The target was a MerR family transcriptional regulator from Staphylococcus.

Target sequence: MRIEEVSKKFDIPKSQIRYYEKIGLLYVPRDLNDYRNFDERSIIDLKMIIDLKSLDIDLSDIKYILELFHKTTNRTCNANSTEYIDKVIQKKE

Starting nanobody, numbered sequentially along the chain: QVQLVESGGGLVQAGGSLRLSCAASGYVSSIALIGWFRQAPGKEREGVAAMFTGIDYTLYADSVKGRFTISRDKGKNTVYLQMDSLKPEDTATYYCAAFPARGHTDHAMQWGQGTQVTVSS

Structure prediction before any mutation:
């Protein structure tokens, strides 16, 4: 699925989805043209993030819970994601 | 802090059933998630089933969907894991754990001591 389709399906701004990627909370595969191509795993992860956010759970906690339930995802694409999330959350306070 | 005490583990034959119990005490009003996790020898700890407070929503690992059921007794702060159709690969130490609803600087999971589940073929 493309980011536009996902944004409509879950009623969430594209900018918020990009933010989740930027802070390492979400990994979305790219196709050969460098467009986001949401696979089944990325959709499951996004849905879990949205549900957890509805409970007012911090983004760093959401990341930790996702790791425990989906086993270790491929983290080579964003090796410092936990550190980045902490910096972003601290800046917002 | 939350104290978590697991019970109900044991030895069972493949195809059998067990029910695990987790009694939560202490500062239980701060819990955002409570559930069951497991670690088999030589493997990483993984989520099994969890419930979120504030909404009636549950998570299951794909490997246990349709076989395990998480539930809770809201009056007693007790969480159960009904495990049916058990397989040898379900053999692990099962931990009850709670995750607090709080700031990111103290996001520490509270773990129980664990209870052993052994499924023989």
């Amino acid at each position: 699925m493309r980011i536009e389709e996902v944004s409509k399906k879950f009623d969430i701004p594209k900018s918020q989805i990009r933010y989740y990627e930027k802070i390492g909370l979400l990994y979305v595969p790219r196709d050969l043209n460098d467009y986001r191509n949401f696979d089944e795993r990325s959709i499951i992860d996004l849905k879990m993030i949205i549900d957890l956010k509805s409970l007012d759970i911090d983004l760093s906690d959401i990341k930790y819970i996702l790791e425990l339930f989906h086993k270790t995802t491929n983290r080579t694409c964003n090796a410092n994601s936990t550190e980045y999330i902490d910096k972003v959350i601290q800046k917002k306070e | 802090q939350v104290q978590l005490v697991e019970s109900g583990g044991g030895l069972v034959q493949a195809g059998g059933s067990l029910r695990l119990s987790c009694a939560a005490s202490g500062y239980v009003s701060s819990i955002a998630l409570i559930g069951w996790f497991r670690q088999a020898p030589g493997k990483e700890r993984e989520g099994v089933a969890a419930m979120f407070t504030g909404i009636d929503y549950t998570l299951y690992a794909d490997s246990v969907k349709g076989r395990f059921t998480i539930s809770r007794d809201k009056g007693k702060n007790t969480v159960y894991l009904q495990m049916d159709s058990l397989k040898p690969e379900d053999t692990a130490t099962y931990y009850c754990a709670a995750f607090p609803a709080r700031g990111h600087t103290d996001h520490a999971m509270q773990w129980g001591q664990g209870t052993q589940v052994t499924v023989s073929s």

All structures and binding effects described here were computed, and none was measured.

## Round 1: Ala50Tyr and His107Glu

The first round paired two replacements in the binder, Ala50Tyr in CDR2 and His107Glu in CDR3. Ala50 had rested against target Phe69, and His107 against target Asp61. The variant scored below the starting design, which remained the running best.

No reliable binding arrangement emerged, so the new contacts were unknown. Tyrosine may have been too large for the space beside target Phe69, or glutamate may have been repelled by target Asp61.

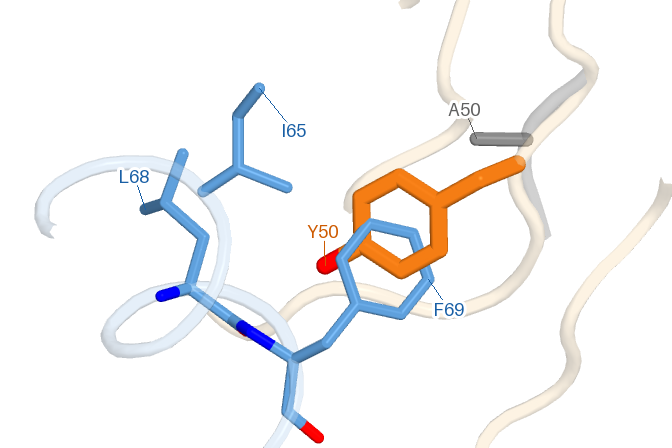
Ala50Tyr laid onto the earlier design's pose near target Ile65, Leu68 and Phe69, with the old side chain gray, the new one orange and target residues blue. The close-ups each come from a single predicted structure, whose polar contacts are dashed; the discussion ignores those that don't recur across predictions.

## Round 2: Phe52Thr, Thr53Ser and Gly103Arg

Phe52Thr and Thr53Ser in CDR2 came with Gly103Arg in CDR3. Phe52 had packed against target Leu52 and Leu55, while Thr53 had only grazed target Leu55, and Gly103 had grazed target Asp58 and Asp61. Predicted affinity increased, and all three replacements entered the running best.

The binder settled into a new position, with Thr52 against target Leu55 and Ser53 making no lasting contact. Arg103 formed a salt bridge and a backbone hydrogen bond with target Asp56. A positive charge plausibly suited this acidic loop, although the round could not divide the credit among the replacements.

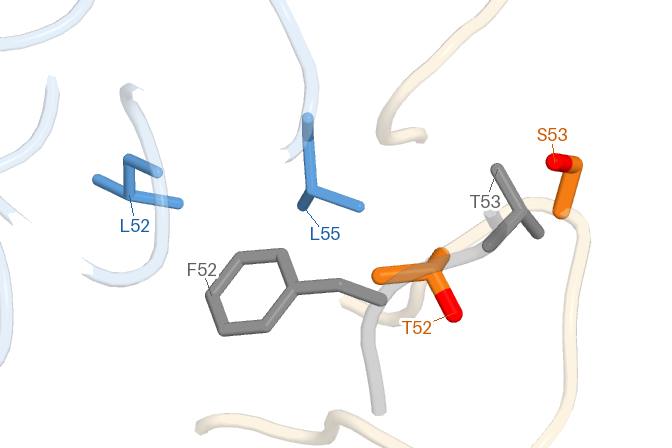
Phe52Thr and Thr53Ser beside target Leu52 and Leu55.

## Round 3: Leu59Ile

Leu59Ile altered a CDR2 side chain that lay against target Met48 and Phe69. The variant outperformed the running best in silico and took its place.

Ile59 touched the same residues, while the binder adjusted its position. Isoleucine has the size of leucine but branches closer to the backbone, so the gain probably came from a better match in shape to this hydrophobic patch.

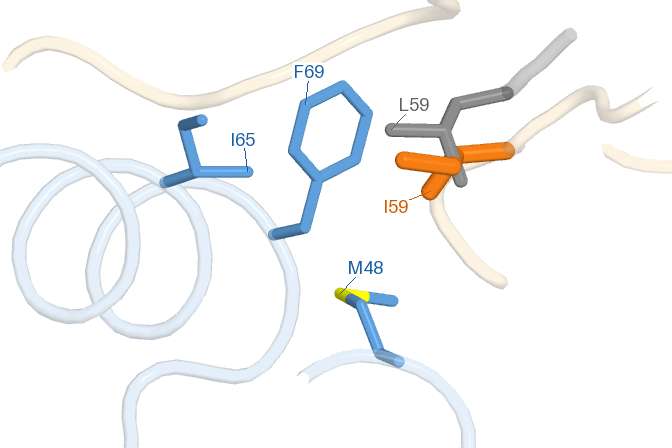
Leu59Ile with target Met48, Ile65 and Phe69.

## Round 4: Leu33Arg and Arg103Tyr

Leu33Arg replaced a CDR1 residue that contacted target Ile65, and Arg103Tyr replaced the salt bridge partner of target Asp56. Predicted affinity decreased sharply, and both were discarded.

The variant could not be placed on the target with confidence. Arginine at position 33 would probably have put a charge among hydrophobic side chains, while tyrosine at 103 could not preserve the salt bridge. Either or both could have caused the drop.

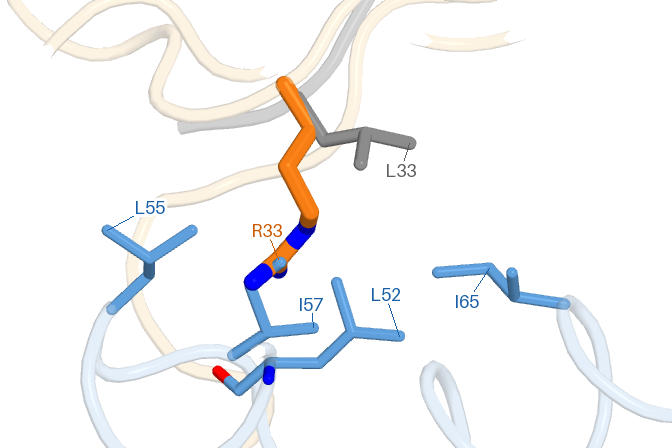
Leu33Arg laid onto the earlier design's pose, with target Leu52, Leu55, Ile57 and Ile65.

## Round 5: Ala50Asp

Ala50Asp changed the small CDR2 residue next to target Phe69. It was predicted to be harmful, so alanine stayed.

Asp50 still met target Phe69. Elsewhere, binder Leu33 gained contact with target Ile57, and binder Ile55 lost contact with target Leu55. A carboxylate is costly to remove from water, and a phenyl ring offers little in return. Together with round 1, this suggested that position 50 needed a small, nonpolar side chain.

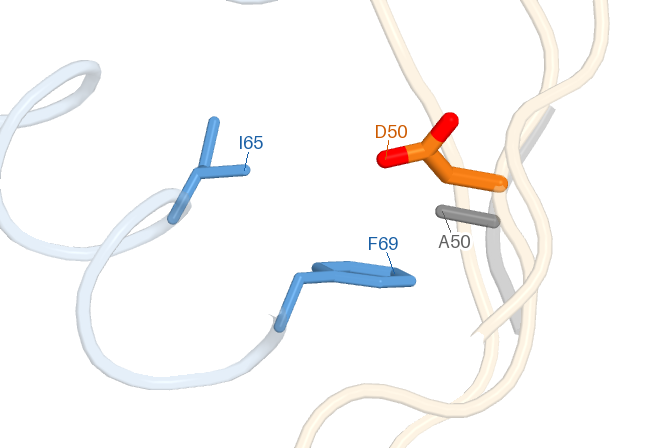
Ala50Asp beside target Ile65 and Phe69.

## Round 6: Arg103Met

Arg103Met exchanged the CDR3 arginine paired with target Asp56 for another long, flexible residue. The variant scored below the running best and was set aside.

Met103 made a backbone hydrogen bond to target Asp56, but the salt bridge was gone. Because this replacement came alone, it offered more direct evidence than rounds 2 and 4 that the charged end of arginine mattered here.

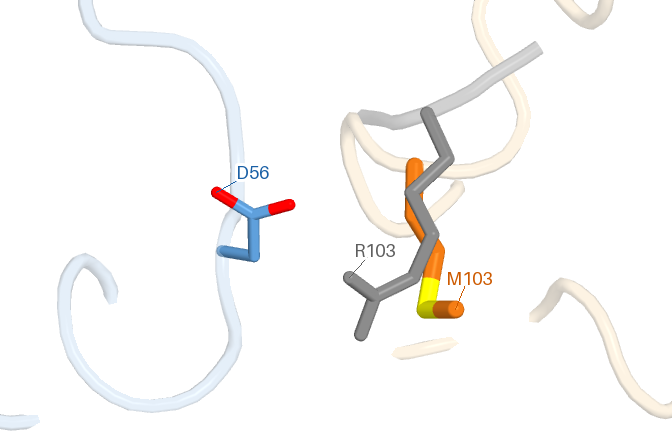
Arg103Met next to target Asp56.

## Round 7: Gly54Asn

Gly54Asn added a side chain at a CDR2 position that had no consistent contact with the target. The replacement was predicted to be harmless, but it brought no clear gain, and glycine was retained.

Asn54 did not engage the target either, and binder Phe99 lost its contact with target Tyr64 at no evident cost. The new amide probably stayed in solvent, where it made little difference.

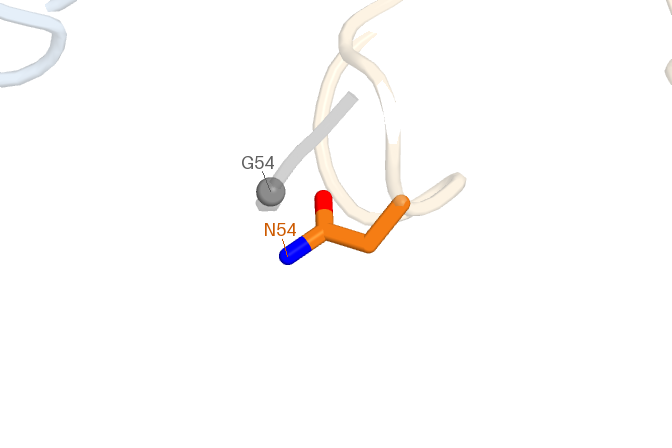
Gly54Asn, with no target residue near enough to be drawn.

## Round 8: Ile55Asp, Ile59Leu and Ala108Ser

This round combined Ile55Asp and Ile59Leu in CDR2 with Ala108Ser in CDR3. Ile55 had leaned on target Leu55, Ile59 had covered target Met48 and Phe69, and Ala108 had lacked a regular partner. The combination underperformed in silico, leaving the running best unchanged.

In the repositioned complex, Asp55 formed a salt bridge with target Lys47 but also approached the like charge of target Asp51. Leu59 kept the same partners, and Ser108 found none. Binder Ala32, Tyr57 and Asp62 gained contacts with target Leu55, Lys47 and Arg41, respectively, the last a salt bridge. Binder Arg45, Thr52 and Trp111 lost theirs with target Leu68, Leu55 and Tyr64. Charge repulsion may have contributed, but undoing the gain of round 3 could also have explained the result.

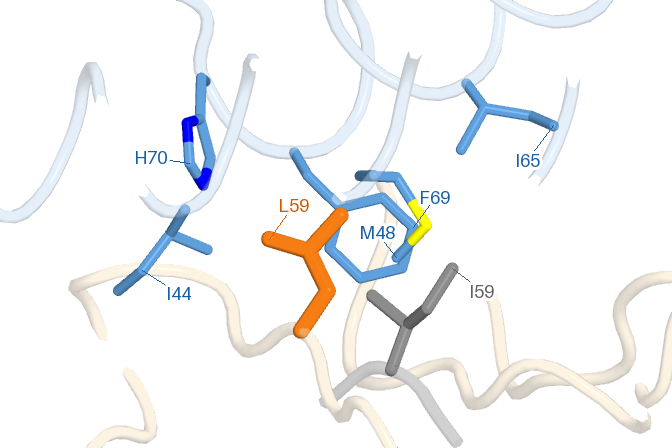
Ile59Leu among target Ile44, Met48, Ile65, Phe69 and His70.

## Round 9: Thr52Tyr and Ile59Leu

Thr52Tyr returned an aromatic ring to CDR2, accompanied by Ile59Leu. Thr52 had touched target Leu55, and Ile59 had touched target Met48 and Phe69. Predicted affinity decreased, and neither replacement was kept.

Tyr52 reached target Asp51, Leu52 and Leu55, while Leu59 stayed against target Met48 and Phe69. Broader contact therefore did not ensure a better outcome. The ring may have kept the loop from sitting well, but its effect could not be separated from that of leucine, already the less favored residue at 59.

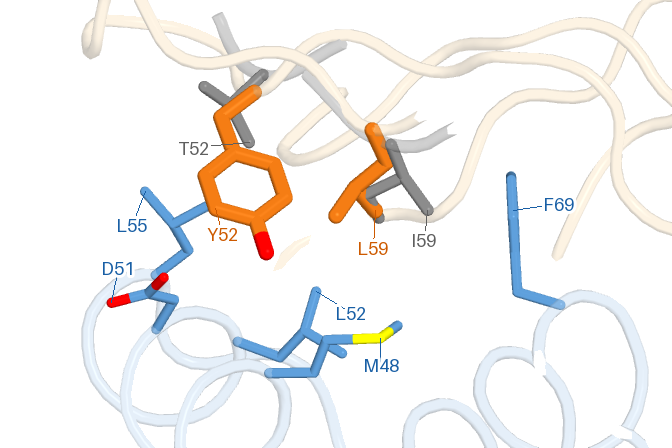
Thr52Tyr and Ile59Leu with target Met48, Asp51, Leu52, Leu55 and Phe69.

## Round 10: Asp56Gly and Phe99Trp

Asp56Gly in CDR2 was paired with Phe99Trp in CDR3. The binder's Asp56 had made no persistent contact, whereas Phe99 had lain against target Asp61, Tyr64 and Ile65. The pair was predicted to be helpful and joined the running best.

Trp99 met the same residues with a larger ring system, and Gly56 made a backbone hydrogen bond to target Asp51. As the binder moved, its Thr52 gained contact with target Met48 and a hydrogen bond to target Asp51. Target Leu55 traded binder Thr52 and Ile55 for binder Ala32, and binder Arg45 left target Leu68. Tryptophan may have filled its site more fully, and removing a negative charge may have let CDR2 approach target Asp51. Neither effect was tested alone.

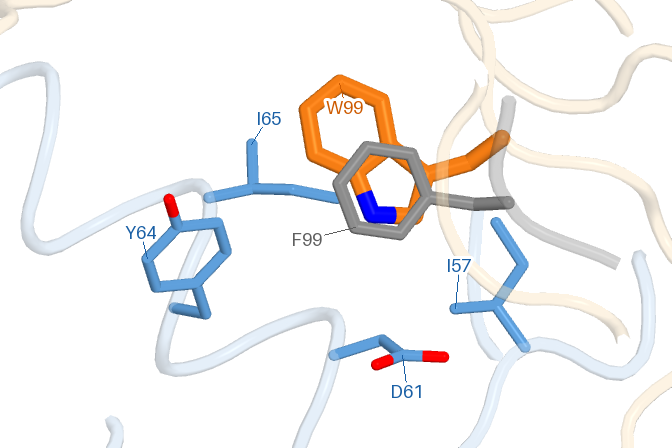
Phe99Trp with target Ile57, Asp61, Tyr64 and Ile65.

## Round 11: Gly54Ser, Thr58Val and His107Phe

Gly54Ser and Thr58Val in CDR2 came with His107Phe in CDR3. Gly54 had brushed target Asp51 and Leu55, Thr58 had brushed target Ile44 and Met48, and His107 by now had no stable partner. The variant scored below the running best and was dropped.

Ser54 only skimmed target Leu55, and neither Val58 nor Phe107 held on to the target. Binder Thr52 lost target Met48 and its hydrogen bond to target Asp51. Target Leu55 switched back from binder Ala32 to Thr52 and Ile55, while binder Trp99 gained target Leu68. Much of the rearrangement of round 10 was thus reversed, a likely reason for the decline, though no single replacement could be blamed.

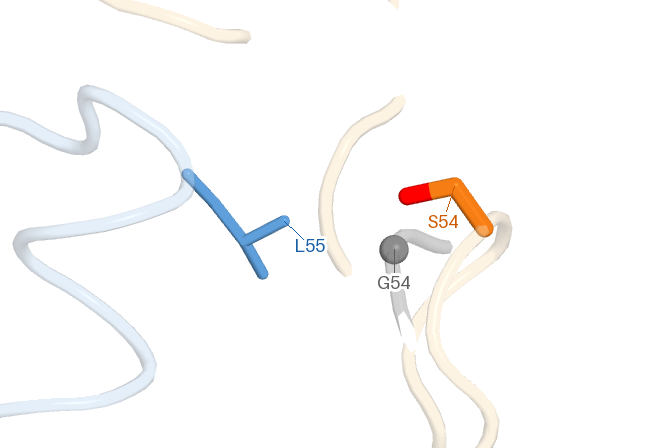
Gly54Ser near target Leu55, with the old binder laid onto the new pose.

## Round 12: Pro100Arg

Pro100Arg changed a CDR3 residue that had made only glancing contact with target Ile57. Predicted affinity increased, and the variant became the running best.

Arg100 scarcely touched target Ile57 either, so its own contacts did not explain the gain. However, binder Trp99 now reached target Leu68, binder Ala101 met target Asp56, and binder Gly54 made a backbone hydrogen bond to target Asp51. Proline restricts the backbone, and its removal may have allowed neighboring residues to settle more favorably.

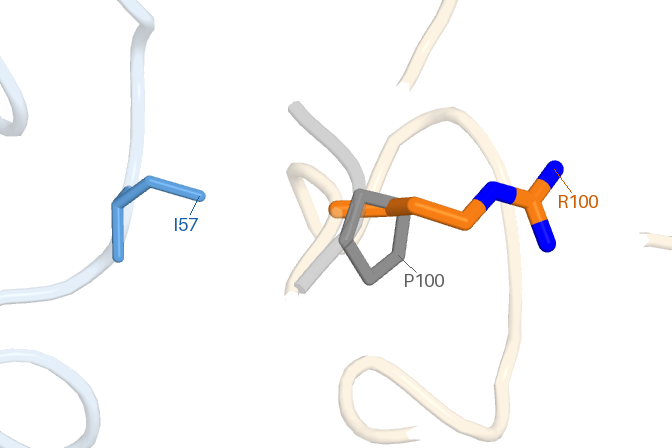
Pro100Arg near target Ile57, with the old binder laid onto the new pose.

## Round 13: Ala108Pro

Ala108Pro placed a proline later in CDR3, where alanine had lightly touched target Asp61. The variant scored about level with the running best and was not adopted.

Pro108 kept the same marginal contact. This part of the loop apparently accepted a constrained backbone without benefiting from it.

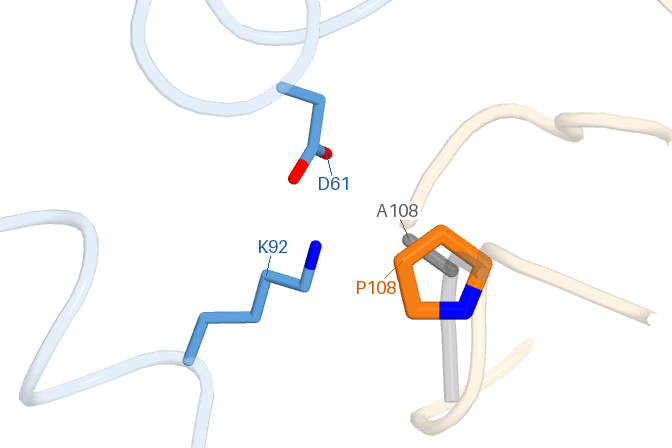
Ala108Pro with target Asp61 and Lys92.

## Round 14: Arg102Val

Arg102Val replaced a CDR3 residue that lay against target Asp58 and formed salt bridges with both it and target Asp61. The replacement was predicted to be harmful, and arginine remained.

Val102 made no sustained contact, and binder Trp99 and Ala101 lost touch with target Leu68 and Asp56, respectively. A short, neutral side chain could not pair with the aspartates. The wider losses suggested that the salt bridges had also helped hold CDR3 in place.

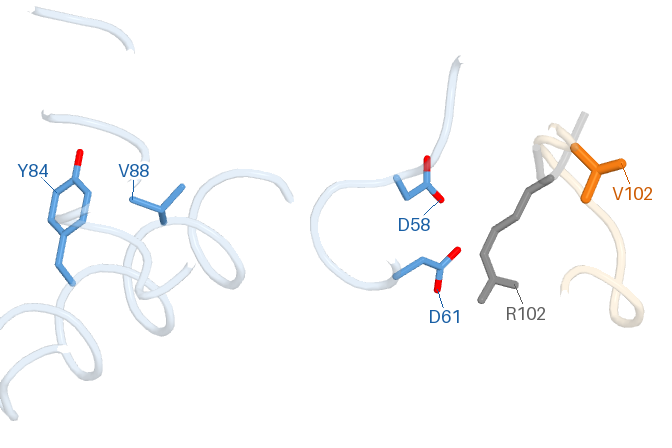
Arg102Val with target Asp58, Asp61, Tyr84 and Val88.

## Round 15: Ile59Val

Ile59Val removed one carbon from the CDR2 side chain that now contacted target Ile44, Met48 and Phe69. The variant scored far below the running best, and isoleucine was kept.

Val59 touched the same residues, so the contacts alone did not account for so large a loss. Valine shares the branching of isoleucine and leucine shares its volume, yet both fared worse. Close packing here probably required both properties.

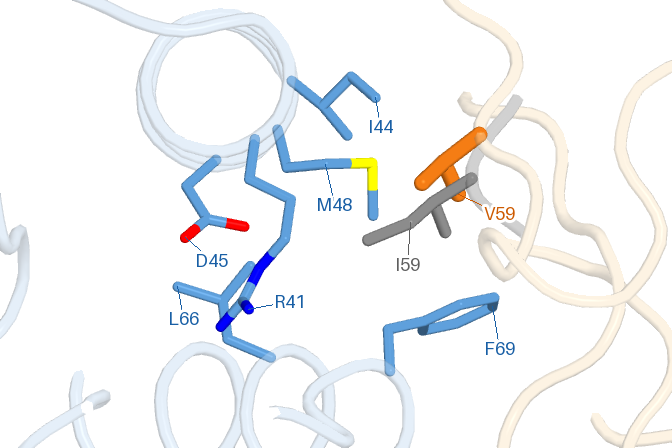
Ile59Val among target Arg41, Ile44, Asp45, Met48, Leu66 and Phe69.

## Round 16: Arg100Ser

Arg100Ser put a small, neutral residue in place of the CDR3 arginine that grazed target Ile57. Predicted affinity was essentially unchanged, and the running best kept Arg100.

Ser100 made the same faint contact. Since two such different side chains served about equally well, the gain in round 12 most likely came from losing proline rather than from adding a charge.

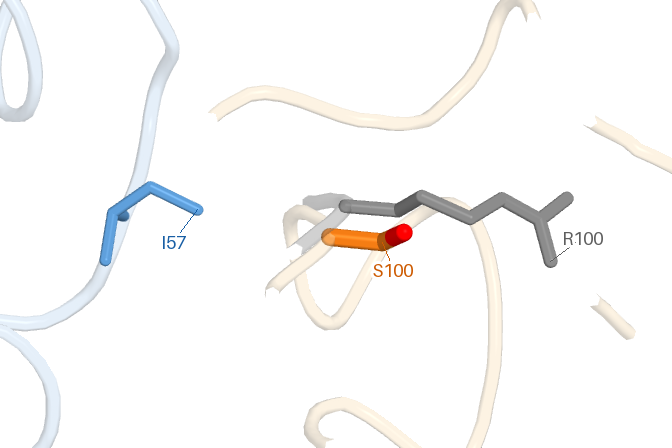
Arg100Ser beside target Ile57.

## The final design

The best design overall arose in round 12. It carried Phe52Thr, Thr53Ser, Asp56Gly, Leu59Ile, Phe99Trp, Pro100Arg and Gly103Arg, scored far above the starting nanobody and had a confidently predicted interface.

Final sequence: QVQLVESGGGLVQAGGSLRLSCAASGYVSSIALIGWFRQAPGKEREGVAAMTSGIGYTIYADSVKGRFTISRDKGKNTVYLQMDSLKPEDTATYYCAAWRARRHTDHAMQWGQGTQVTVSS

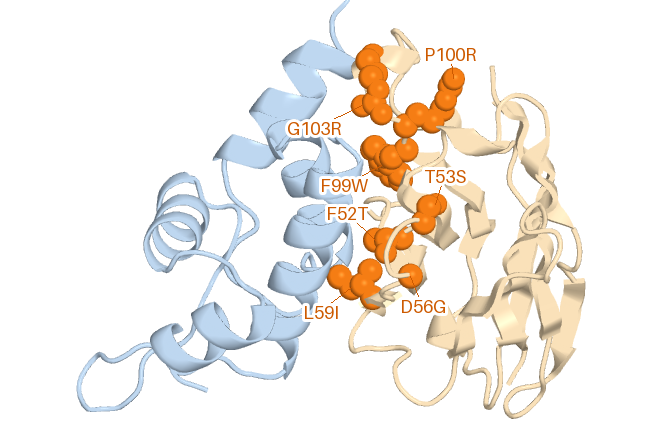
The whole final complex, with the target pale blue, the binder pale orange and side chains that differ from the start shown as orange spheres.

The predictions favored closely fitted nonpolar side chains against the target's helices. These were isoleucine at binder position 59 against target Ile44, Met48 and Phe69, and a small alanine at 50 against target Phe69. Binder Leu33, on target Leu52 and Ile65, and Trp99, on target Asp61, Tyr64, Ile65 and Leu68, extended this surface, although both were tested only in combinations. The framework added contacts that were never varied, including Phe37 on target Leu68 and Phe69 and salt bridges to target Glu40, Arg41 and Lys71.

At the target's acidic stretch, the predictions favored arginines at binder positions 102 and 103, the first paired with target Asp58 and Asp61 and the second with target Asp56. Near target Asp51 they favored, less certainly, small neutral residues at binder positions 52 and 56, with Thr52 and the CDR2 backbone supplying hydrogen bonds. The choices to avoid were leucine or valine at 59, proline at 100, loss of the arginine at 102 or 103, and aspartate at 50. Combined replacements also cautioned against bulky rings at 50 and 52 and against charges at 33 and 55.